# Side-chain swaps in a minibinder against a bacterial pyrophosphokinase

The target is 2-amino-4-hydroxy-6-hydroxymethyldihydropteridine pyrophosphokinase, a bacterial enzyme of folate synthesis. The site comprises a helix, a neighbouring strand, their adjoining loops and the C-terminus.

Target sequence: MVICFLGIGSNIDDRLSNLNQSIALISDDLHINFLQVSSFYESPPMYNLNLNIFLNGVIKISTSYTPFQLLSKVKKIELKMGRKESVERYENRIIDIDILCCENEIIESNELTVPHPNIKERKFVLEPWCDIDSNYIIVNENRKVKELLAMLPDSLKLRRVN

The starting minibinder, 92 residues long, meets this surface mainly through its third helix, with further contacts from its fourth.

Starting sequence: MSIDEKLKEKVAEKFKEAFIKYADDPEKAKEEYFKIAKELAKELGFEINENKEKLLNNIFIVFDAFMKQSSPSEYDGISKELVDFILKIFEQ

Co-folded model of the target and the binder:
């Protein structure tokens, strides 16, 4: 069993319901131990252009899946949830699920990059992650999640929704 | 169906009460969640095998997390959703 962190996000319809449904689908799997879920956060609306505002969270699991098998699981959940009116090029997403990291795995392939390449730039990933494991060390950064969060500019405060 | 609905509400209340009673003892809360689910399974004629126990363990951790993050006004809804998921697990 390998510890993995997943980022979840939704910016259409009932965003909270979408995040909760994705968590339930992830937990309904014999290869997954569900461990923790963060509070959910959104950006202030003044800083978003004409895009809908995301609601984001982070999940901690342990799993017997390889990172590629976990990717396949995540993609199936996204497809299952994303069957509504899905044809728009710049459409909002019912659910996005990202593999953030899988313990000491370092993967760079066409299909999957682990740890996720944009973790250290994303306050909407690092802030909810601190709720559940602020001292976790990301293998390719050799820094704690809370240290990466502190390196970001304090130009945008997230709002905790729950 | 009407009997089923009254049973769902009774069971949801038991999950809520277990969370409130054992808020400071997550392992004891989980023991009570399993006790409630096993009693429900027995009443409805379902068997709980190892696979179902695994899935139940996952959803109880999710339930506990959602209750802790929520206000008391949301507890009834979360508890009713838990019962629905448990019934889905029983039918697998």
């Amino acid at each position: 069993m390998v510890i993995c962190f997943l980022g979840i996000g939704s910016n259409i319809d009932d965003r909270l319901s979408n995040l909760n449904q994705s968590i339930a689908l992830i937990s309904d799997d014999l290869h997954i131990n569900f461990l923790q879920v963060s509070s959910f956060y959104e950006s202030p609306p003044m800083y978003n252009l004409n895009l809908n505002i995301f609601l984001n969270g982070v999940i901690k699991i342990s799993t017997s899946y390889t990172p590629f098998q976990l990717l396949s699981k995540v993609k199936k959940i996204e497809l299952k949830m994303g069957r509504k009116e899905s044809v728009e090029r710049y459409e909002n997403r019912i659910i996005d699920i990202d593999i953030l990291c899988c313990e000491n795995e370092i993967i760079e392939s066409n299909e999957l990059t682990v740890p996720h390449p944009n973790i250290k730039e994303r306050k909407f990933v690092l802030e909810p992650w601190c709720d559940i494991d602020s001292n976790y060390i990301i293998v390719n950064e050799n820094r704690k999640v809370k240290e990466l969060l502190a390196m970001l500019p304090d130009s945008l405060k997230l709002r905790r929704v729950n | 169906m009407s009997i089923d609905e009254k049973l769902k509400e009774k069971v949801a209340e038991k999950f809520k009460e277990a969370f409130i009673k054992y808020a400071d003892d997550p392992e004891k809360a989980k023991e009570e969640y399993f006790k409630i689910a096993k009693e429900l399974a027995k009443e409805l004629g379902f068997e709980i095998n190892e696979n179902k126990e695994k899935l139940l363990n996952n959803i109880f951790i999710v339930f506990d997390a959602f209750m802790k993050q929520s206000s008391p006004s949301e507890y009834d809804g979360i508890s009713k959703e838990l019962v629905d998921f448990i019934l889905k697990i029983f039918e697998q």

All structures and outcomes here are computed, and none has been measured. Each variant is built from and compared with the reference, the best design so far. Residues discussed between positions 51 and 92 belong to the binder, and all others to the target.

## Q69N, F85R and K88N

With Q69N, F85R and K88N, predicted affinity increases. The shorter amide of N69, on helix 3, keeps a hydrogen bond to the backbone of target S38, gives up that to V37 and settles against F40. On helix 4, R85 preserves the contact with target A24 and adds hydrogen bonds, impossible for a phenylalanine side chain, to the A24 backbone and to S27.

Binder I61 and A65 also gain contacts with target L35 and V37, respectively. Together these gains apparently outweigh losing the K88 salt bridge and Q92 hydrogen bond to target D28. All three swaps carry forward.

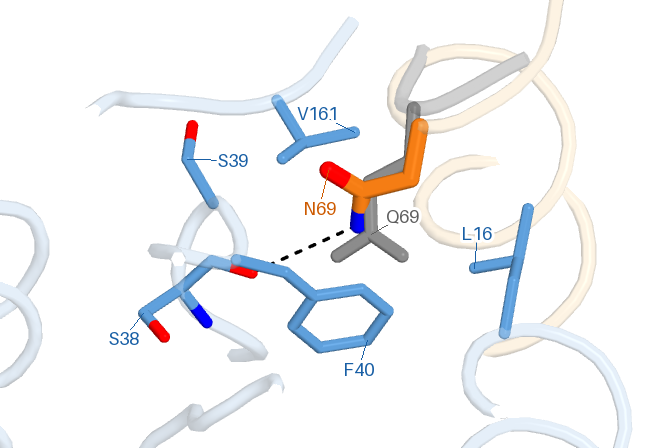
Q69N near target S38, S39 and F40, with the old binder laid onto the new pose, the old side chain gray, the new one orange and target residues blue. Dashes in these pictures mark polar contacts in a single prediction; the text counts only contacts that most of the models share.

## N58I, V62I and R85I

The variant carrying N58I, V62I and R85I severely underperforms in silico and cannot be placed reliably on the target. In the reference, N58 hydrogen-bonds to the backbone of target S27, I32 and F34, while V62 lies against I23 and F34. Isoleucine cannot reproduce the polar bonds of N58 or R85, a plausible cause. The reference stands.

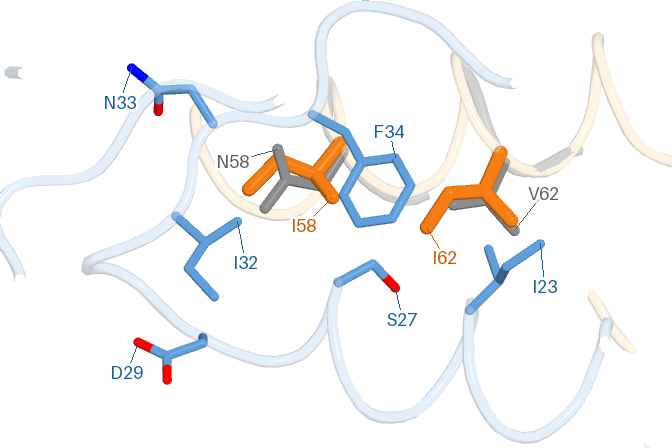
N58I and V62I laid onto the earlier pose, near target I23, S27, I32 and F34.

## F66M

F66M alone is predicted to strengthen binding. On helix 3, phenylalanine touches target N20 and I23, whereas methionine retains only N20. Meanwhile, binder V62 reaches target A24, and N69 gains contact with S39 and a hydrogen bond to the F40 backbone, although R85 loses its hydrogen bonds. A flexible chain may let the helix seat better than a rigid ring does. This variant becomes the reference.

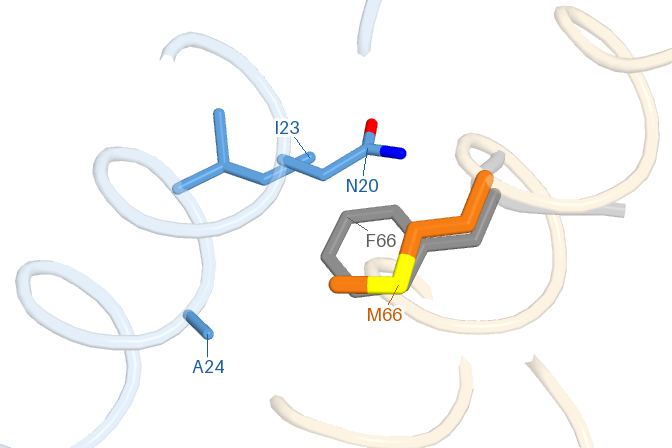
F66M beside target N20, I23 and A24.

## L55A, I61V and N69H

Combining L55A, I61V and N69H makes the design far less likely to bind, by the model. No dependable pose emerges, so only the old contacts offer clues. Alanine and valine remove carbon where L55 covers target D28, D29 and L30 and where I61 meets F34 and L35. Histidine may also fit poorly against the backbone that N69 bonds to. The swaps are dropped.

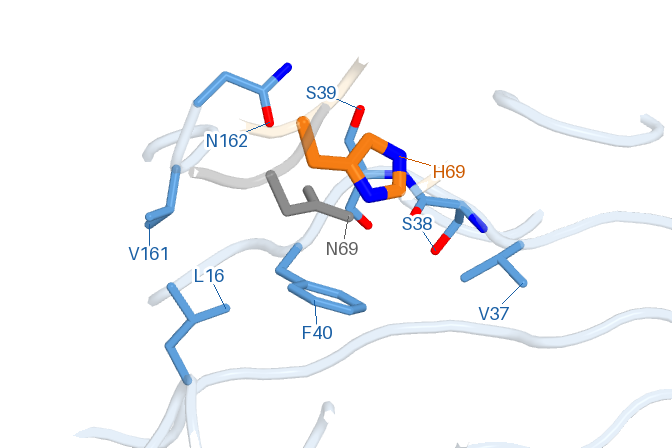
N69H near target V37, S38, S39 and F40.

## I61K, A65L and S70E

The modelled interface deteriorates sharply with I61K, A65L and S70E. K61 trades contact with target L35 for hydrogen bonds to N33 and the F34 backbone, and L65 reaches F34 as well as V37. However, loop residue 70 loses its backbone bond to target N162, N58 loses its packing against F34, and N69 lets go of S38 and S39. The added bulk may displace these polar anchors. None of the swaps is kept.

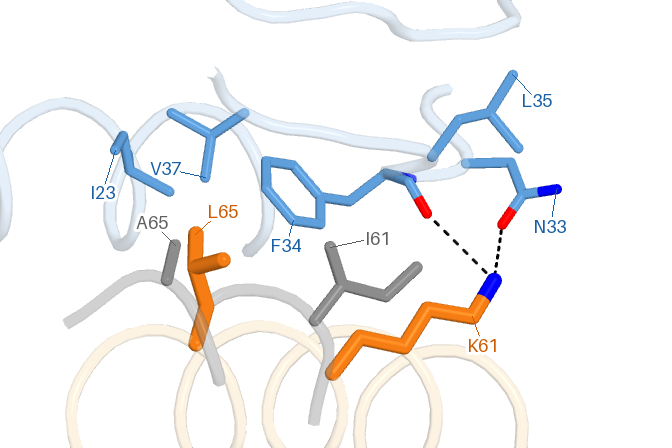
I61K and A65L beside target N33, F34, L35 and V37.

## I61W

I61W leaves predicted affinity essentially unchanged. The indole keeps target F34 and L35 and extends to Q36, while binder N57 and K68 gain hydrogen bonds along that strand. In exchange, L55 loses target D28 and D29, and V62 loses F34. Position 61 seems to have room for a large ring, with gains and losses cancelling. The reference retains isoleucine.

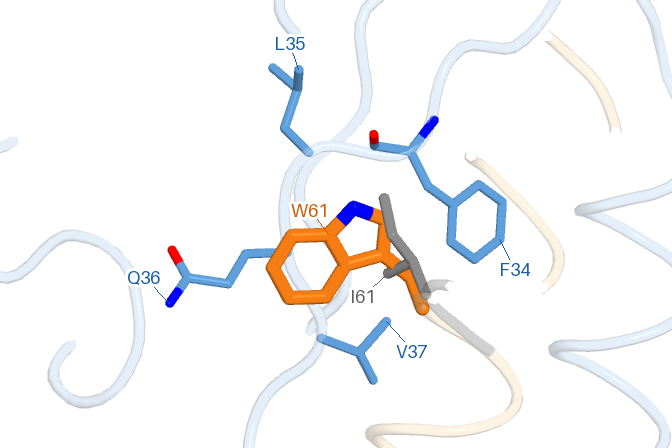
I61W beside target F34, L35 and Q36.

## L55M, I61P and V62M

L55M, I61P and V62M are predicted to weaken binding greatly, leaving the binder's placement uncertain. The original residues form a nonpolar face spanning target L30, F34 and I23. Proline lacks the backbone NH that a helix needs and may distort this face, though the longer methionines could also contribute. The variant is set aside.

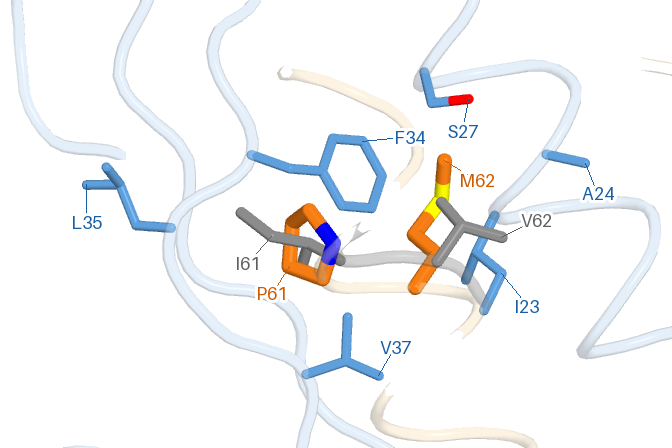
V62M and I61P laid onto the earlier pose, near target I23, A24, F34 and L35.

## N69D, S70D and R85L

Predicted affinity decreases steeply with N69D, S70D and R85L, and the model finds no convincing complex. Aspartate resembles asparagine in shape but lacks its donor group, so it probably cannot preserve the bonding of N69 to the backbone of target S38 and F40. Added charge at position 70, near target N162, and replacing arginine over A24 may matter too. The reference is unchanged.

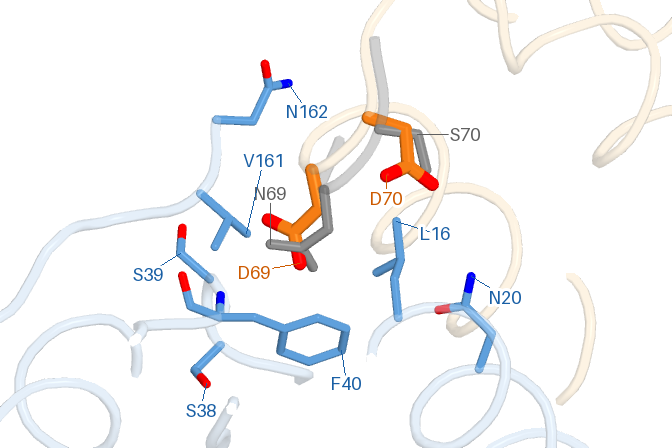
N69D and S70D laid onto the earlier pose, near target S38, F40 and N162.

## L55H, N58A and S70G

Together, L55H, N58A and S70G underperform heavily in silico, giving no trustworthy pose. Alanine removes the amide that links position 58 to the target backbone, and histidine puts a polar ring where leucine meets target L30. Glycine could still offer a backbone bond to target N162, but may loosen the binder's loop. All three are discarded.

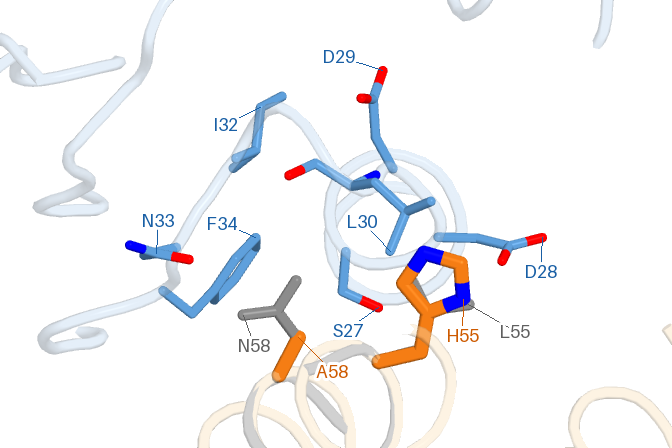
N58A and L55H laid onto the earlier pose, near target S27, L30, I32 and F34.

## V62A, K68G and Q92R

With V62A, K68G and Q92R, the modelled interface improves. The terminal R92 forms a salt bridge with target D28, which glutamine only grazes. A62 keeps target F34 but releases I23 and A24, while binder M66 gains I23 and I59 gains A24. G68 preserves the backbone bond to target N162, which requires no side chain.

N58 also adds a bond to the backbone of target D29, although I61 loses L35. Both charge pairing and a closer fit around the small alanine may contribute, but neither is tested alone. This variant is the new reference.

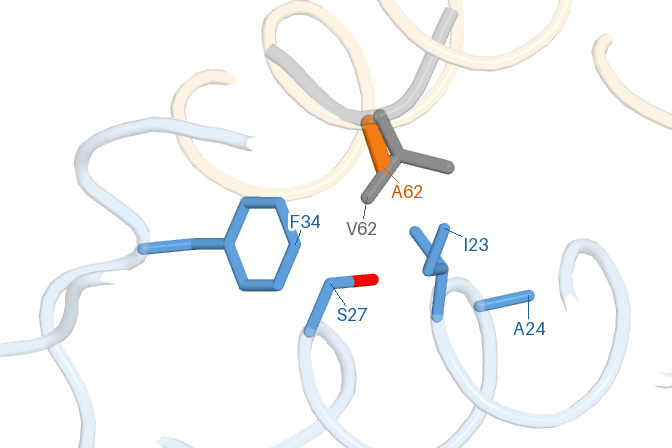
V62A near target I23, A24, S27 and F34.

## N51Y, M66V and R85M

N51Y, M66V and R85M are predicted to weaken binding. Y51 and M85 maintain the existing contacts with target L30 and A24, respectively, but V66 reaches only N20 and I23, losing A24. Contacts from binder I59 to A24, N69 to S39 and S70 to N162 also disappear, while I59 gains S27. Short, branched valine may fit the target helix less well than methionine. The swaps are not retained.

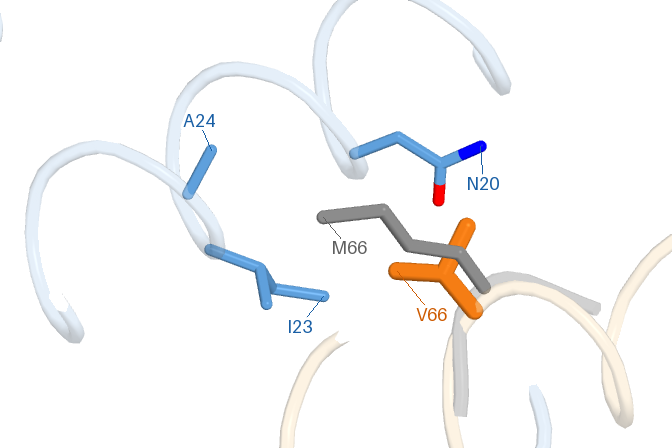
M66V beside target N20, I23 and A24.

## L55E, S71G and R92H

A binder bearing L55E, S71G and R92H is much less likely to bind, by the model, and its pose is unresolved. Glutamate brings negative charge to where leucine lies against the acidic target residues D28 and D29, suggesting repulsion. Mostly neutral histidine probably forfeits the R92 salt bridge as well. S71 only brushes target N162, so has little contact to lose. The reference holds.

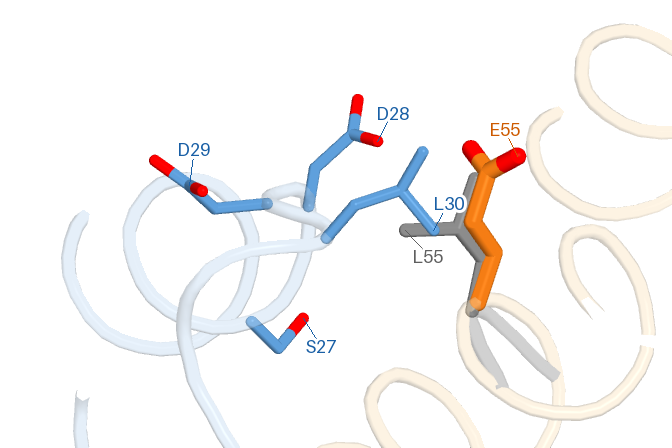
L55E laid onto the earlier pose, near target D28, D29 and L30.

## M67N

M67N performs about as well as the reference in silico. Methionine makes only glancing contact with target N162, and asparagine has no persistent partner. Elsewhere, R85 regains hydrogen bonds to target A24 and S27, while I59 loses A24. Position 67 appears peripheral, and methionine stays.

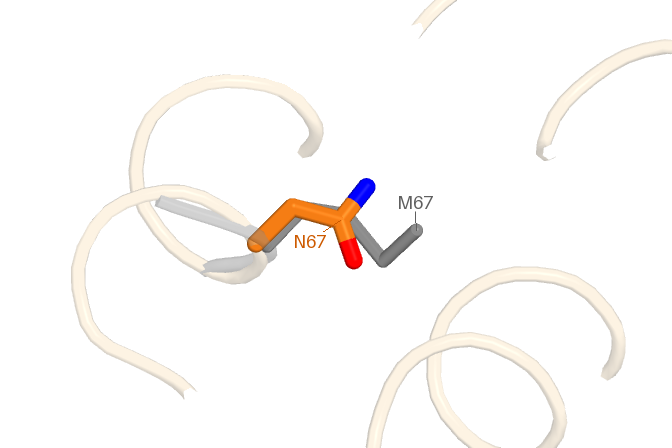
M67N, with no target residue close enough to be drawn.

## K54Y, M67Y and R92H

Predicted affinity decreases with K54Y, M67Y and R92H. Y54 keeps target L30 and exchanges lysine's hydrogen bond to N33 for packing and a backbone bond at I32. Neither Y67 nor H92 engages the target consistently, so the D28 salt bridge is gone, and N69 loses its S39 contact and F40 backbone bond. These polar losses may outweigh what tyrosine adds. The variant is dropped.

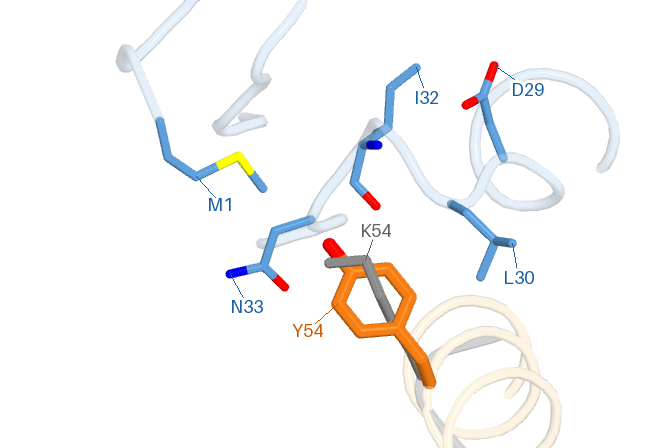
K54Y near target L30, I32 and N33.

## N58Y, N69F and S70T

N58Y, N69F and S70T are predicted to weaken binding drastically, and no well-defined complex results. Both asparagines that bond to the target backbone, around S27 to F34 and at S38 and F40, give way to aromatic rings. These probably crowd the surface without matching the amide geometry, while the effect of threonine cannot be separated. The reference remains.

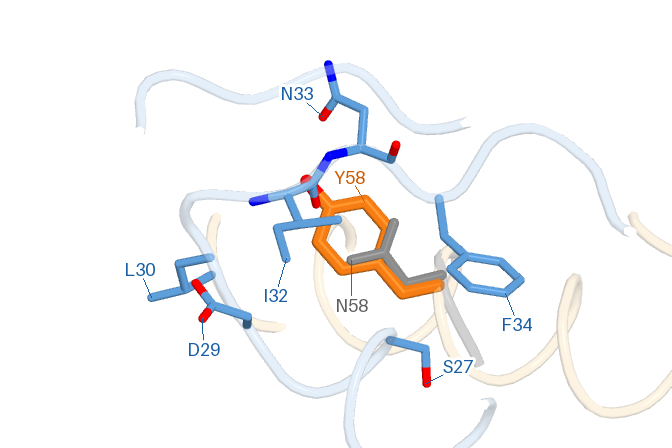
N58Y laid onto the earlier pose, near target S27, D29, I32 and F34.

## L55V, N69I and S71L

Under L55V, N69I and S71L, the modelled interface deteriorates greatly. I69 rests against target V37 and F40 and bonds to N162 through its own backbone, but the amide's bonds to S38 and F40 vanish. The shorter V55 loses target D29, and L71 finds no lasting partner. The bond from binder K54 to N33 also goes, as do contacts from A65 to V37 and M66 to A24. Nonpolar contact seems a poor substitute for the lost bonds, and the swaps are discarded.

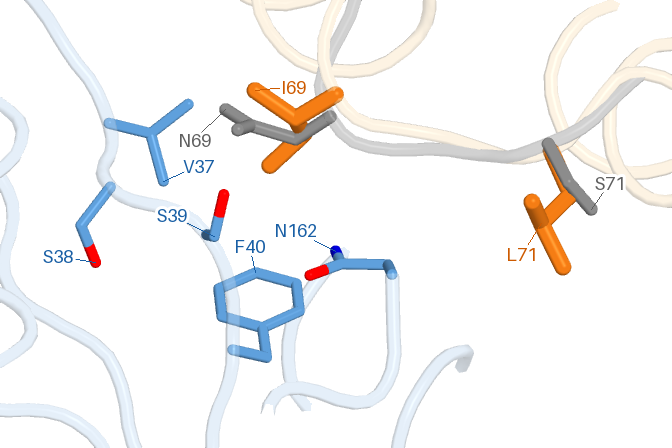
N69I and S71L near target V37, S38, F40 and N162, with the old binder laid onto the new pose.

## N51D

N51D makes no appreciable difference to predicted affinity. Either side chain lies against target L30 from helix 3, and no other contact changes, suggesting that this position does not depend on an amide. The reference keeps N51.

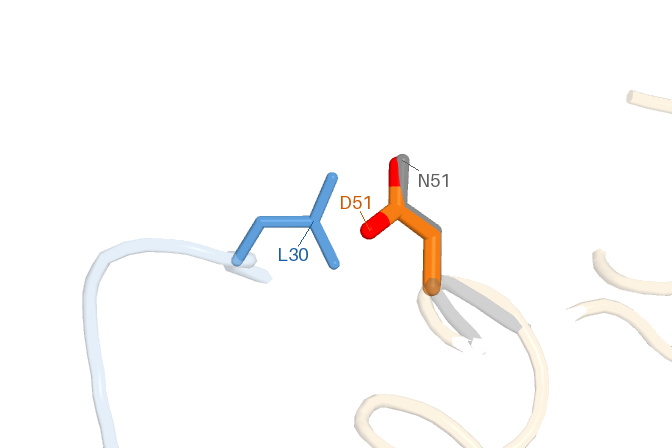
N51D beside target L30.

## The combined design: V62A, F66M, K68G, Q69N, F85R, K88N and Q92R

The best design overall is the reference established by V62A, K68G and Q92R. It far outperforms the starting binder in silico, and its interface is predicted with confidence.

Final sequence: MSIDEKLKEKVAEKFKEAFIKYADDPEKAKEEYFKIAKELAKELGFEINENKEKLLNNIFIAFDAMMGNSSPSEYDGISKELVDRILNIFER

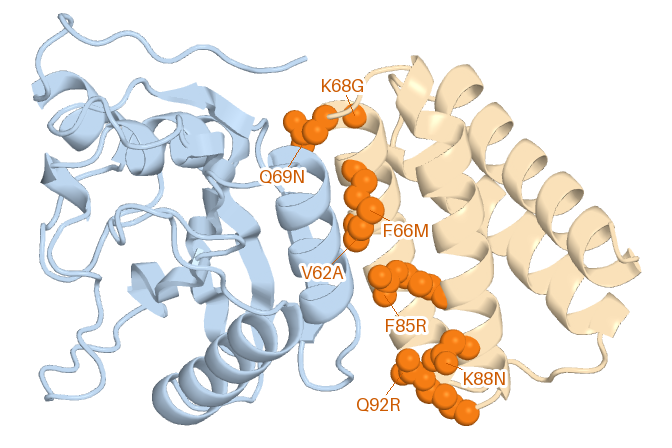
The whole final complex, with the target pale blue, the binder pale orange and side chains that differ from the start as orange spheres.

The predictions favor a helix that hydrogen-bonds to the target's backbone through small amides: N58 to target S27, D29, I32 and F34, and N69 to S38 and F40. They also favor leucine at 55 against the target loop from D28 to L30, and serine at 70 beside N162. Every variant replacing one of these residues fares far worse, although always alongside other swaps.

Between the amides, the preferred face is nonpolar and modest in bulk, with I61 and A62 on target F34, A65 on V37 and flexible M66 on N20, I23 and A24. F66M is the only gain traced to a single swap. At the edge, the favored design pairs K54 with target N33, R85 with A24 and positively charged R92 with D28. Tryptophan at 61, asparagine at 67 and aspartate at 51 are tolerated without benefit.

With the caution due to combined swaps, the predictions argue against acidic residues at 55, 69 or 70, proline within helix 3, lysine at 61 together with leucine at 65, and any trade of the backbone-binding amides for hydrophobic bulk.